The target is the thiamine pyrophosphate enzyme N-terminal TPP-binding domain-containing protein from Burkholderiales.

Target sequence: MSQFPTPNPPGGPSASGLFKALRDAGVSHMVTVPDFVQFALHEKISAPDSGIRQVFACSEDQALTTATGLYIGGATPAVMVQNQGFYKCMNTLRATCIDSGVPIVFFVGQFGREQENFGQPTRDSSRSVVNMMEPLLEAIGLKYWTIDEDADVAKIAEAFAHARTAETGAVVLVGRHVTWN

Starting minibinder: MYAQVQKSKGIYLVEFEFSDGDSFEVIFNTKDYEPGVVRKIVLESESGVELTVYSKVDEDGELLLKVEEN

Predicted structure:
């Protein structure tokens, strides 16, 4: 009898760690199409006193256009989507982040990553939805940071600093399910 | 040049069009604007045409844009 999915394995980044990194970066809005990889972070942001407003979009491309509008209006948005949703954003990302310098940090869940890939680069995943991400980001010239465990959470500050200094998009790849602590 | 459509109360879809033929959309939500504060951004097309966009939300909650090509 095959074993169906086990509970989220321990060792992913913590929701509290990620949330603190968002607050330290000054994020005022998280624009999202909900990501199961990051569900614990969604819950942290949804808390009444989080200080971050979560904005739900109907499509991932519109999450980026909405975040762009928030940025123009003086807010400090970030975007949270799954890998497959990020692939939908390419032309808008080209126009906003790449060409117009809008400094959006994306939190992209690597949804569908197989357990056999843990501990290895996601480009080596057997799943196309996972293994296409890094080569795509390299091809369009966006820097990315891989967050697989709590020790990696410090990389988030680097991503925000890069987006703001280089005036472009930056991608945080959340490679394991966010833990509830 | 731009085209502006109100999608629902407080939500505007704006298409910015550049003289080189490039264009893209932005969605504004006016409830998140500080009323009366003018914001400025320079948007850039693929070939480097620049649009300077001034935006504000008036006392009636309407999005007002002024767009100048540089």
């Amino acid at each position: 009898m095959s074993q169906f999915p086990t509970p989220n394995p321990p060792g992913g980044p913590s929701a509290s760690g990620l949330f603190k990194a968002l607050r330290d970066a000054g994020v005022s809005h998280m624009v999202t199409v909900p990501d199961f990889v990051q569900f614990a972070l969604h819950e942290k942001i949804s808390a009444p006193d989080s200080g971050i407003r979560q904005v739900f979009a109907c499509s991932e491309d519109q999450a980026l256009t909405t975040a762009t509008g928030l940025y123009i209006g003086g807010a400090t948005p970030a975007v949270m989507v799954q890998n497959q949703g990020f692939y939908k954003c390419m032309n808008t990302l080209r126009a906003t982040c790449i060409d117009s310098g809008v400094p959006i940090v994306f939190f992209v869940g690597q949804f569908g990553r197989e357990q056999e890939n843990f501990g290895q680069p996601t480009r080596d995943s057997s799943r196309s939805v996972v293994n296409m991400m890094e080569p795509l980001l390299e091809a369009i010239g966006l820097k990315y940071w891989t967050i697989d465990e709590d020790a990696d959470v410090a990389k988030i500050a680097e991503a925000f600093a890069h987006a703001r200094t280089a005036e472009t998009g930056a991608v945080v790849l959340v490679g394991r399910h966010v833990t509830w602590n | 040049m731009y085209a502006q459509v109100q999608k629902s109360k407080g939500i505007y879809l704006v298409e910015f069009e550049f003289s080189d033929g490039d264009s893209f959309e932005v969605i504004f939500n006016t409830k998140d604007y500080e009323p009366g504060v003018v914001r400025k951004i320079v948007l850039e097309s693929e070939s480097g045409v620049e649009l300077t966009v001034y935006s504000k939300v008036d006392e009636d909650g309407e999005l007002l844009l002024k767009v100048e090509e540089n």

All structures and binding outcomes here come from computer prediction, and none has been measured in the lab.

## Step 1: V5I/D32Y/E44Y/T52D

V5I/D32Y/E44Y/T52D is a large regression in predicted binding from the parent, the best design so far, which here is the starting one. In the parent, binder loop residue Asp32 forms a salt bridge with target Arg53 and rests against target Leu70, while Glu44 on strand 4 hydrogen-bonds through its backbone to target Ser100. Binder Val5 and Thr52 have no lasting contact with the target.

The variant cannot be placed reliably, so there are no new contacts to read. Tyrosine lacks the charge to pair with Arg53, which may matter, but any of the swaps could be responsible. The parent stays.

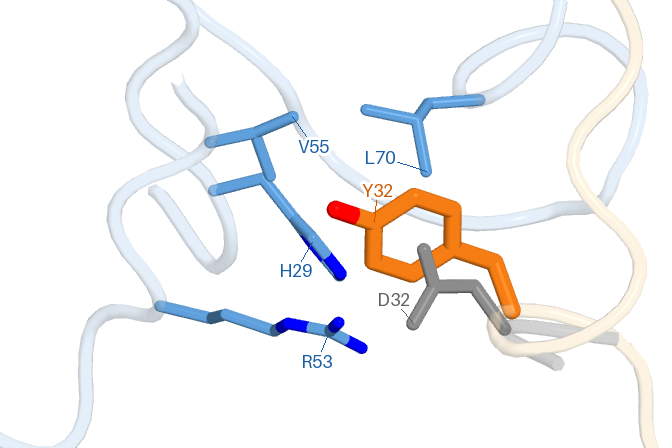
D32Y overlaid on the parent's pose near target His29, Arg53, Val55 and Leu70, with the old side chain gray, the new one orange and target residues blue. These views use one predicted model apiece and draw its polar contacts as dashes; some don't hold up in repeat predictions, and the text doesn't count them.

## Step 2: F24M/D32Y/R39L/V42H

With F24M/D32Y/R39L/V42H in place, the target is predicted to be engaged far worse than by the parent. Binder Phe24 on strand 3 originally lies against target Ala95 and Thr96. Arg39 on strand 4 runs along target Ile72, Gly73 and Gly74 and hydrogen-bonds to the Gly73 backbone, while Val42 only grazes target Ser100.

Again no dependable pose emerges. Methionine trades a rigid ring for a flexible chain, and leucine shortens the reach of position 39. D32Y is shared with step 1, which makes it a suspect without isolating it.

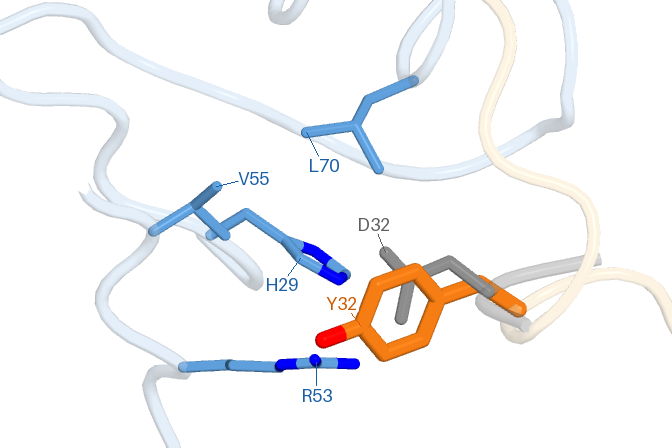
D32Y superimposed on the parent's pose beside target His29, Arg53, Val55 and Leu70.

## Step 3: F24A/V26H/F28I/V42H

For F24A/V26H/F28I/V42H, predicted binding heads sharply downward. The first three swaps fall on one face of binder strand 3, where Phe24 meets target Ala95 and Thr96, Val26 meets Thr68, and Phe28 covers Gly69 and Ile72.

Glycine leaves a helix surface open, so a broad ring can lie close against it. Removing both rings and putting a polar histidine between them plausibly spoils that fit, though the variant has no trustworthy pose to confirm it.

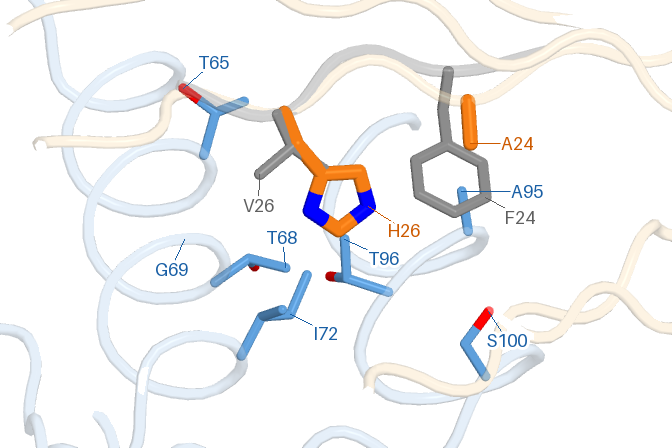
F24A and V26H overlaid on the parent's pose, with target residues including Thr68, Ala95 and Thr96.

## Step 4: I27S/R39L/I41Y/E46Y

I27S/R39L/I41Y/E46Y falls far behind the parent in modelled binding. Binder Ile27 normally nestles against target Gln62, Thr65 and Thr66, with a backbone-to-backbone hydrogen bond to Thr65. Binder Ile41 contacts target Tyr71 and Ile72, Arg39 covers the end of that helix, and Glu46 skims target Arg94 and Asp99.

The variant's placement is uncertain. Serine offers much less nonpolar surface than isoleucine, but with strand 4 altered too, the blame cannot be assigned.

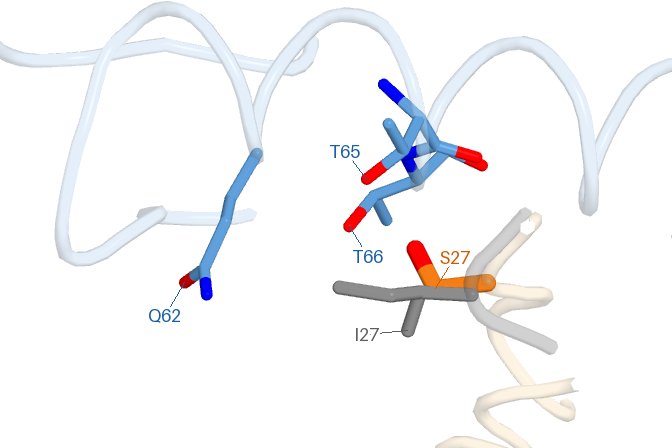
I27S superimposed on the parent's pose next to target Gln62, Thr65 and Thr66.

## Step 5: E44K

With E44K alone, the computed interaction is far worse than the parent's, and the binder finds no reliable position. Binder Glu44 bonds to target Ser100 through its backbone, which lysine could do equally well, so the contacts don't explain the loss.

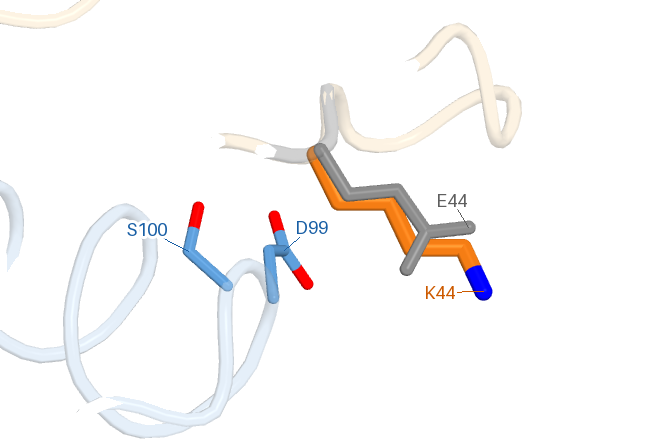
E44K overlaid on the parent's pose near target Asp99 and Ser100.

## Step 6: D22F

D22F sends predicted binding steeply down, leaving no credible pose. Binder Asp22, on strand 3, makes a salt bridge with target Arg94 while sitting near the like-charged Asp99. Phenylalanine removes that possible repulsion, but it also removes the bridge and brings a bulky nonpolar ring into a charged patch. Since this is a single swap, it is reasonable to infer that a small acid suits the spot better.

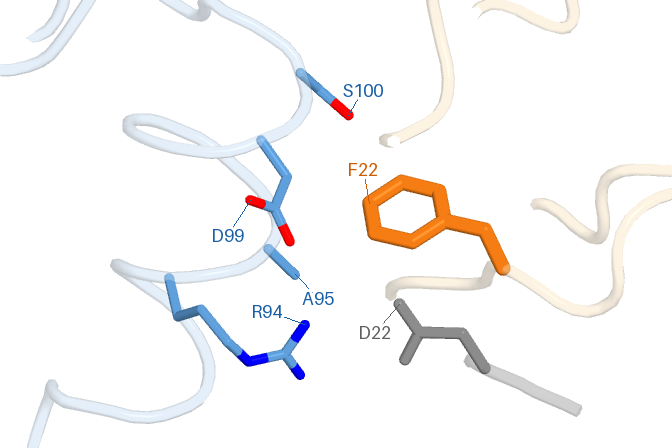
D22F with target Arg94, Ala95, Asp99 and Ser100.

## Step 7: E25Y

E25Y is a major setback from the parent in the prediction. Binder Glu25 on strand 3 only brushes target Thr65, and the tyrosine variant cannot be positioned with confidence. So faint a contact doesn't account for the result, but it shows that a peripheral residue is not automatically free to change.

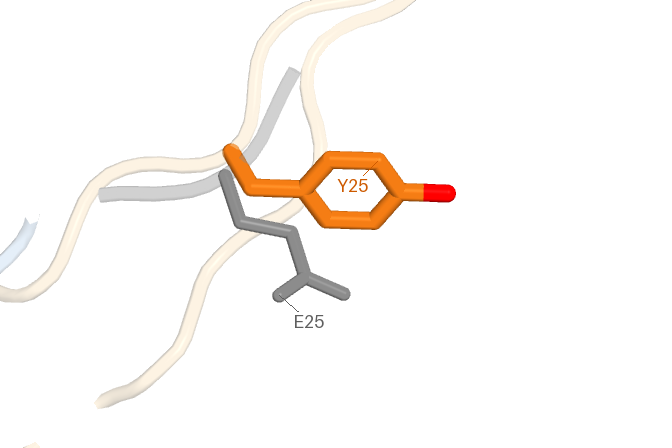
E25Y superimposed on the parent's pose, with no target residue near enough to be drawn.

## Step 8: E44L

Carrying E44L, the binder is expected to engage the target far worse than the parent does, again without a settled pose. Like lysine, leucine retains the backbone that bonds to target Ser100, so the cause is unclear. The starting design is still the parent.

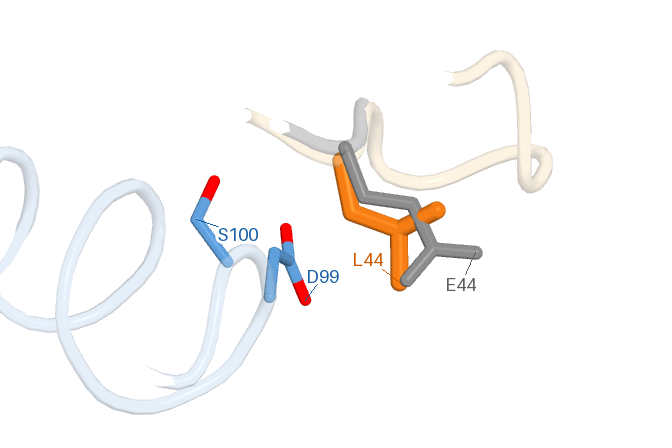
E44L overlaid on the parent's pose beside target Asp99 and Ser100.

## Step 9: Y33F

Y33F moves predicted binding upward. Binder loop residue Tyr33 lies against target Gly73, and Phe33 keeps that contact without the hydroxyl. Elsewhere, binder Leu43 settles against target Ser100, and binder Arg39 loses its hydrogen bond to the Gly73 backbone.

The ring seems to be the useful part, and a fully nonpolar one may be easier to bury against glycine. The Arg39 hydrogen bond also appears dispensable. This variant becomes the parent.

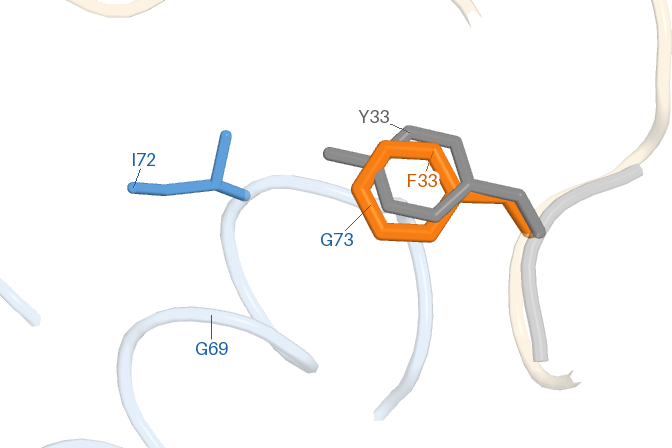
Y33F against target Gly69, Ile72 and Gly73.

## Step 10: A3E/N29D/E44K/D60E

A3E/N29D/E44K/D60E is a large predicted improvement on the parent. Binder Asn29 on strand 3 has no persistent target contact, whereas Asp29 forms a salt bridge with target Arg53. Binder Lys31 now leans against Arg53 as well, and the Leu43 contact with Ser100 fades. Positions 3 and 60 remain off the interface, and Lys44 keeps the backbone bond to Ser100.

The new bridge is the most visible explanation, since Asp29 joins Asp32 around Arg53 and may offset the nearby positive charge of Lys31. No variant isolates it, however. E44K, so costly alone in step 5, is part of this gain, which suggests its effect depends on the surrounding sequence. All four swaps carry into the new parent.

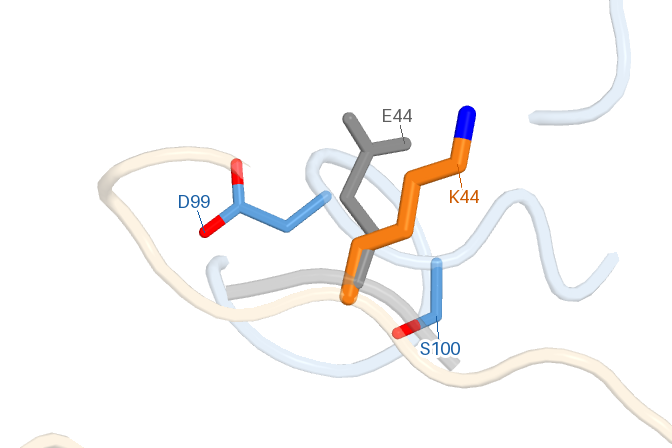
E44K near target Asp99 and Ser100.

## Step 11: D29L/R39M/I41L/L43I

With D29L/R39M/I41L/L43I, modelled engagement of the target is far worse than the parent's. Binder Leu29 gives up the Arg53 salt bridge for contact with target Val55 and Thr66, and Lys31 is no longer close to Arg53. Met39 covers the same residues as arginine did. Leu41 keeps target Ile72 but loses Tyr71, while Ile43 sits more firmly on Ser100 than leucine did.

The added nonpolar contacts apparently don't repay what is lost. That fits a role for Asp29, though the change at 41 could also contribute. The parent is retained.

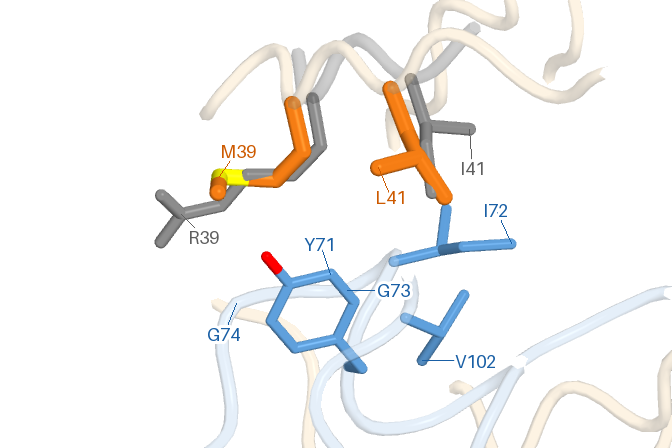
R39M and I41L with target Tyr71, Ile72, Gly73, Gly74 and Val102.

## Step 12: I27Y

For I27Y, the predicted direction is strongly downward. Binder Tyr27 touches the same target residues as isoleucine, Gln62, Thr65 and Thr66, and preserves the backbone bond to Thr65. The contacts alone therefore don't explain the drop. Perhaps a compact, branched side chain fits this helix surface more snugly than a long ring, and isoleucine is also a good strand former.

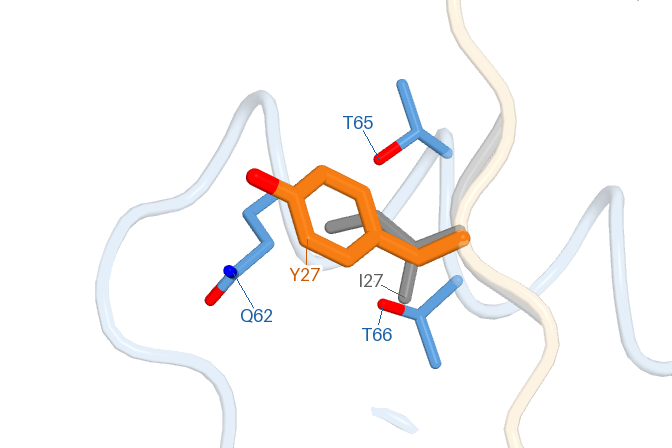
I27Y against target Gln62, Thr65 and Thr66.

## Step 13: I27T/I41Y/L43Q/S45R

I27T/I41Y/L43Q/S45R is a large regression from the parent in computed binding. Binder Thr27 keeps the backbone bond and adds a hydrogen bond to target Thr65, but loses Gln62. Tyr41 retains target Tyr71 and Ile72 and bonds to the Ser100 backbone. Gln43 lies against Ser100 and Gly101 and bonds to target Glu167. Arg45, replacing a serine that grazed Asp99, rests on Asp99 and Ser100 and bonds to Ser100 and the Ala95 backbone.

Binder Phe24, Val26 and Asp32 also pick up contacts, but Asp29 loses its bridge to Arg53 and Asp32 lets go of target His29. New hydrogen bonds must pay for the water they displace, and these may not compensate for the disturbance around Arg53. The swaps cannot be separated, and none is kept.

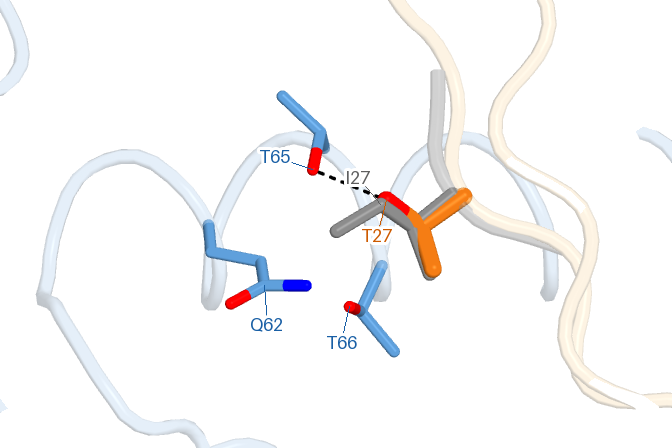
I27T beside target Gln62, Thr65 and Thr66.

## Step 14: D32S

With D32S in place, the target is predicted to be held less well than by the parent. In this parent, binder Asp32 touches and hydrogen-bonds to target His29 and forms a salt bridge with Arg53. Ser32 hydrogen-bonds to both, but loses the charge pairing and the close fit against His29, and binder Lys31 stops leaning on Arg53. A neutral hydroxyl seems only a partial substitute for the carboxylate, so Asp32 stays.

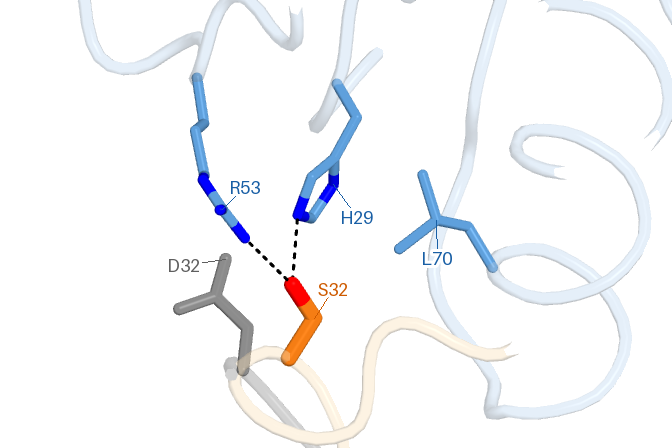
D32S with target His29, Arg53 and Leu70.

## Step 15: I41Q

I41Q takes predicted binding down from the parent. Binder Ile41 touches both target Tyr71 and Ile72, whereas Gln41 touches only Ile72. A polar amide is probably a poorer partner for this hydrophobic patch, and the swap is dropped.

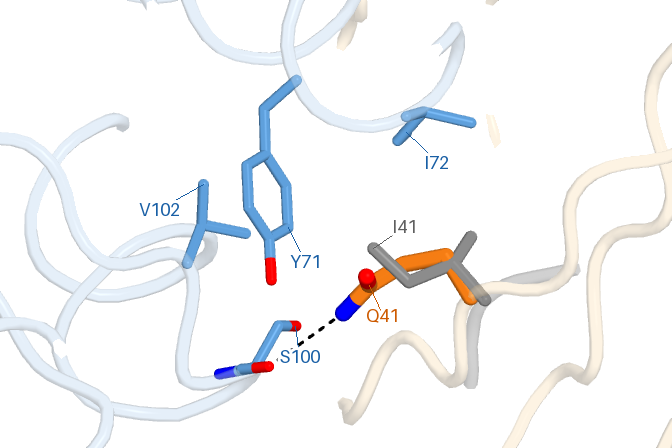
I41Q near target Tyr71, Ile72, Ser100 and Val102.

## The resulting design

The best design overall is the one from step 10, carrying A3E/N29D/Y33F/E44K/D60E. It is predicted to bind far better than the start, with a confidently modelled interface.

Final sequence: MYEQVQKSKGIYLVEFEFSDGDSFEVIFDTKDFEPGVVRKIVLKSESGVELTVYSKVDEEGELLLKVEEN

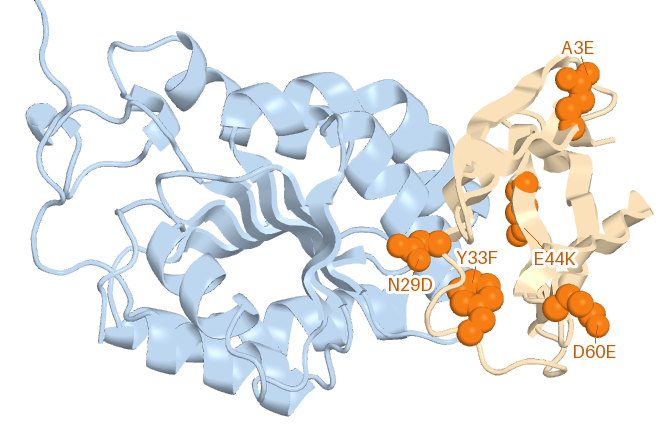
The whole final complex, with the target pale blue, the binder pale orange and side chains that differ from the start as orange spheres.

The predictions favor a nonpolar sheet surface laid against the target's helices. Binder Phe24, Val26 and Phe28 cover target Ala95, Thr96, Thr68, Gly69 and Ile72, although they were never changed singly. Isoleucine is favored at 27, against Gln62, Thr65 and Thr66, and at 41, against Tyr71 and Ile72. Position 33 prefers phenylalanine to tyrosine, and its ring ends up on target Leu70 and Gly73. Arg39 lies along the end of that helix, while the backbones of 27 and 44 bond to Thr65 and Ser100.

At the edges, the predictions favor small acids facing the target's arginines: Asp22 for Arg94, and Asp32, probably helped by Asp29, for Arg53. They argue against neutralizing those acids, putting tyrosine at 25 or 27, making 41 polar, or assuming that extra contacts mean a better design. Position 44 needs caution, since lysine is accepted there only alongside other swaps.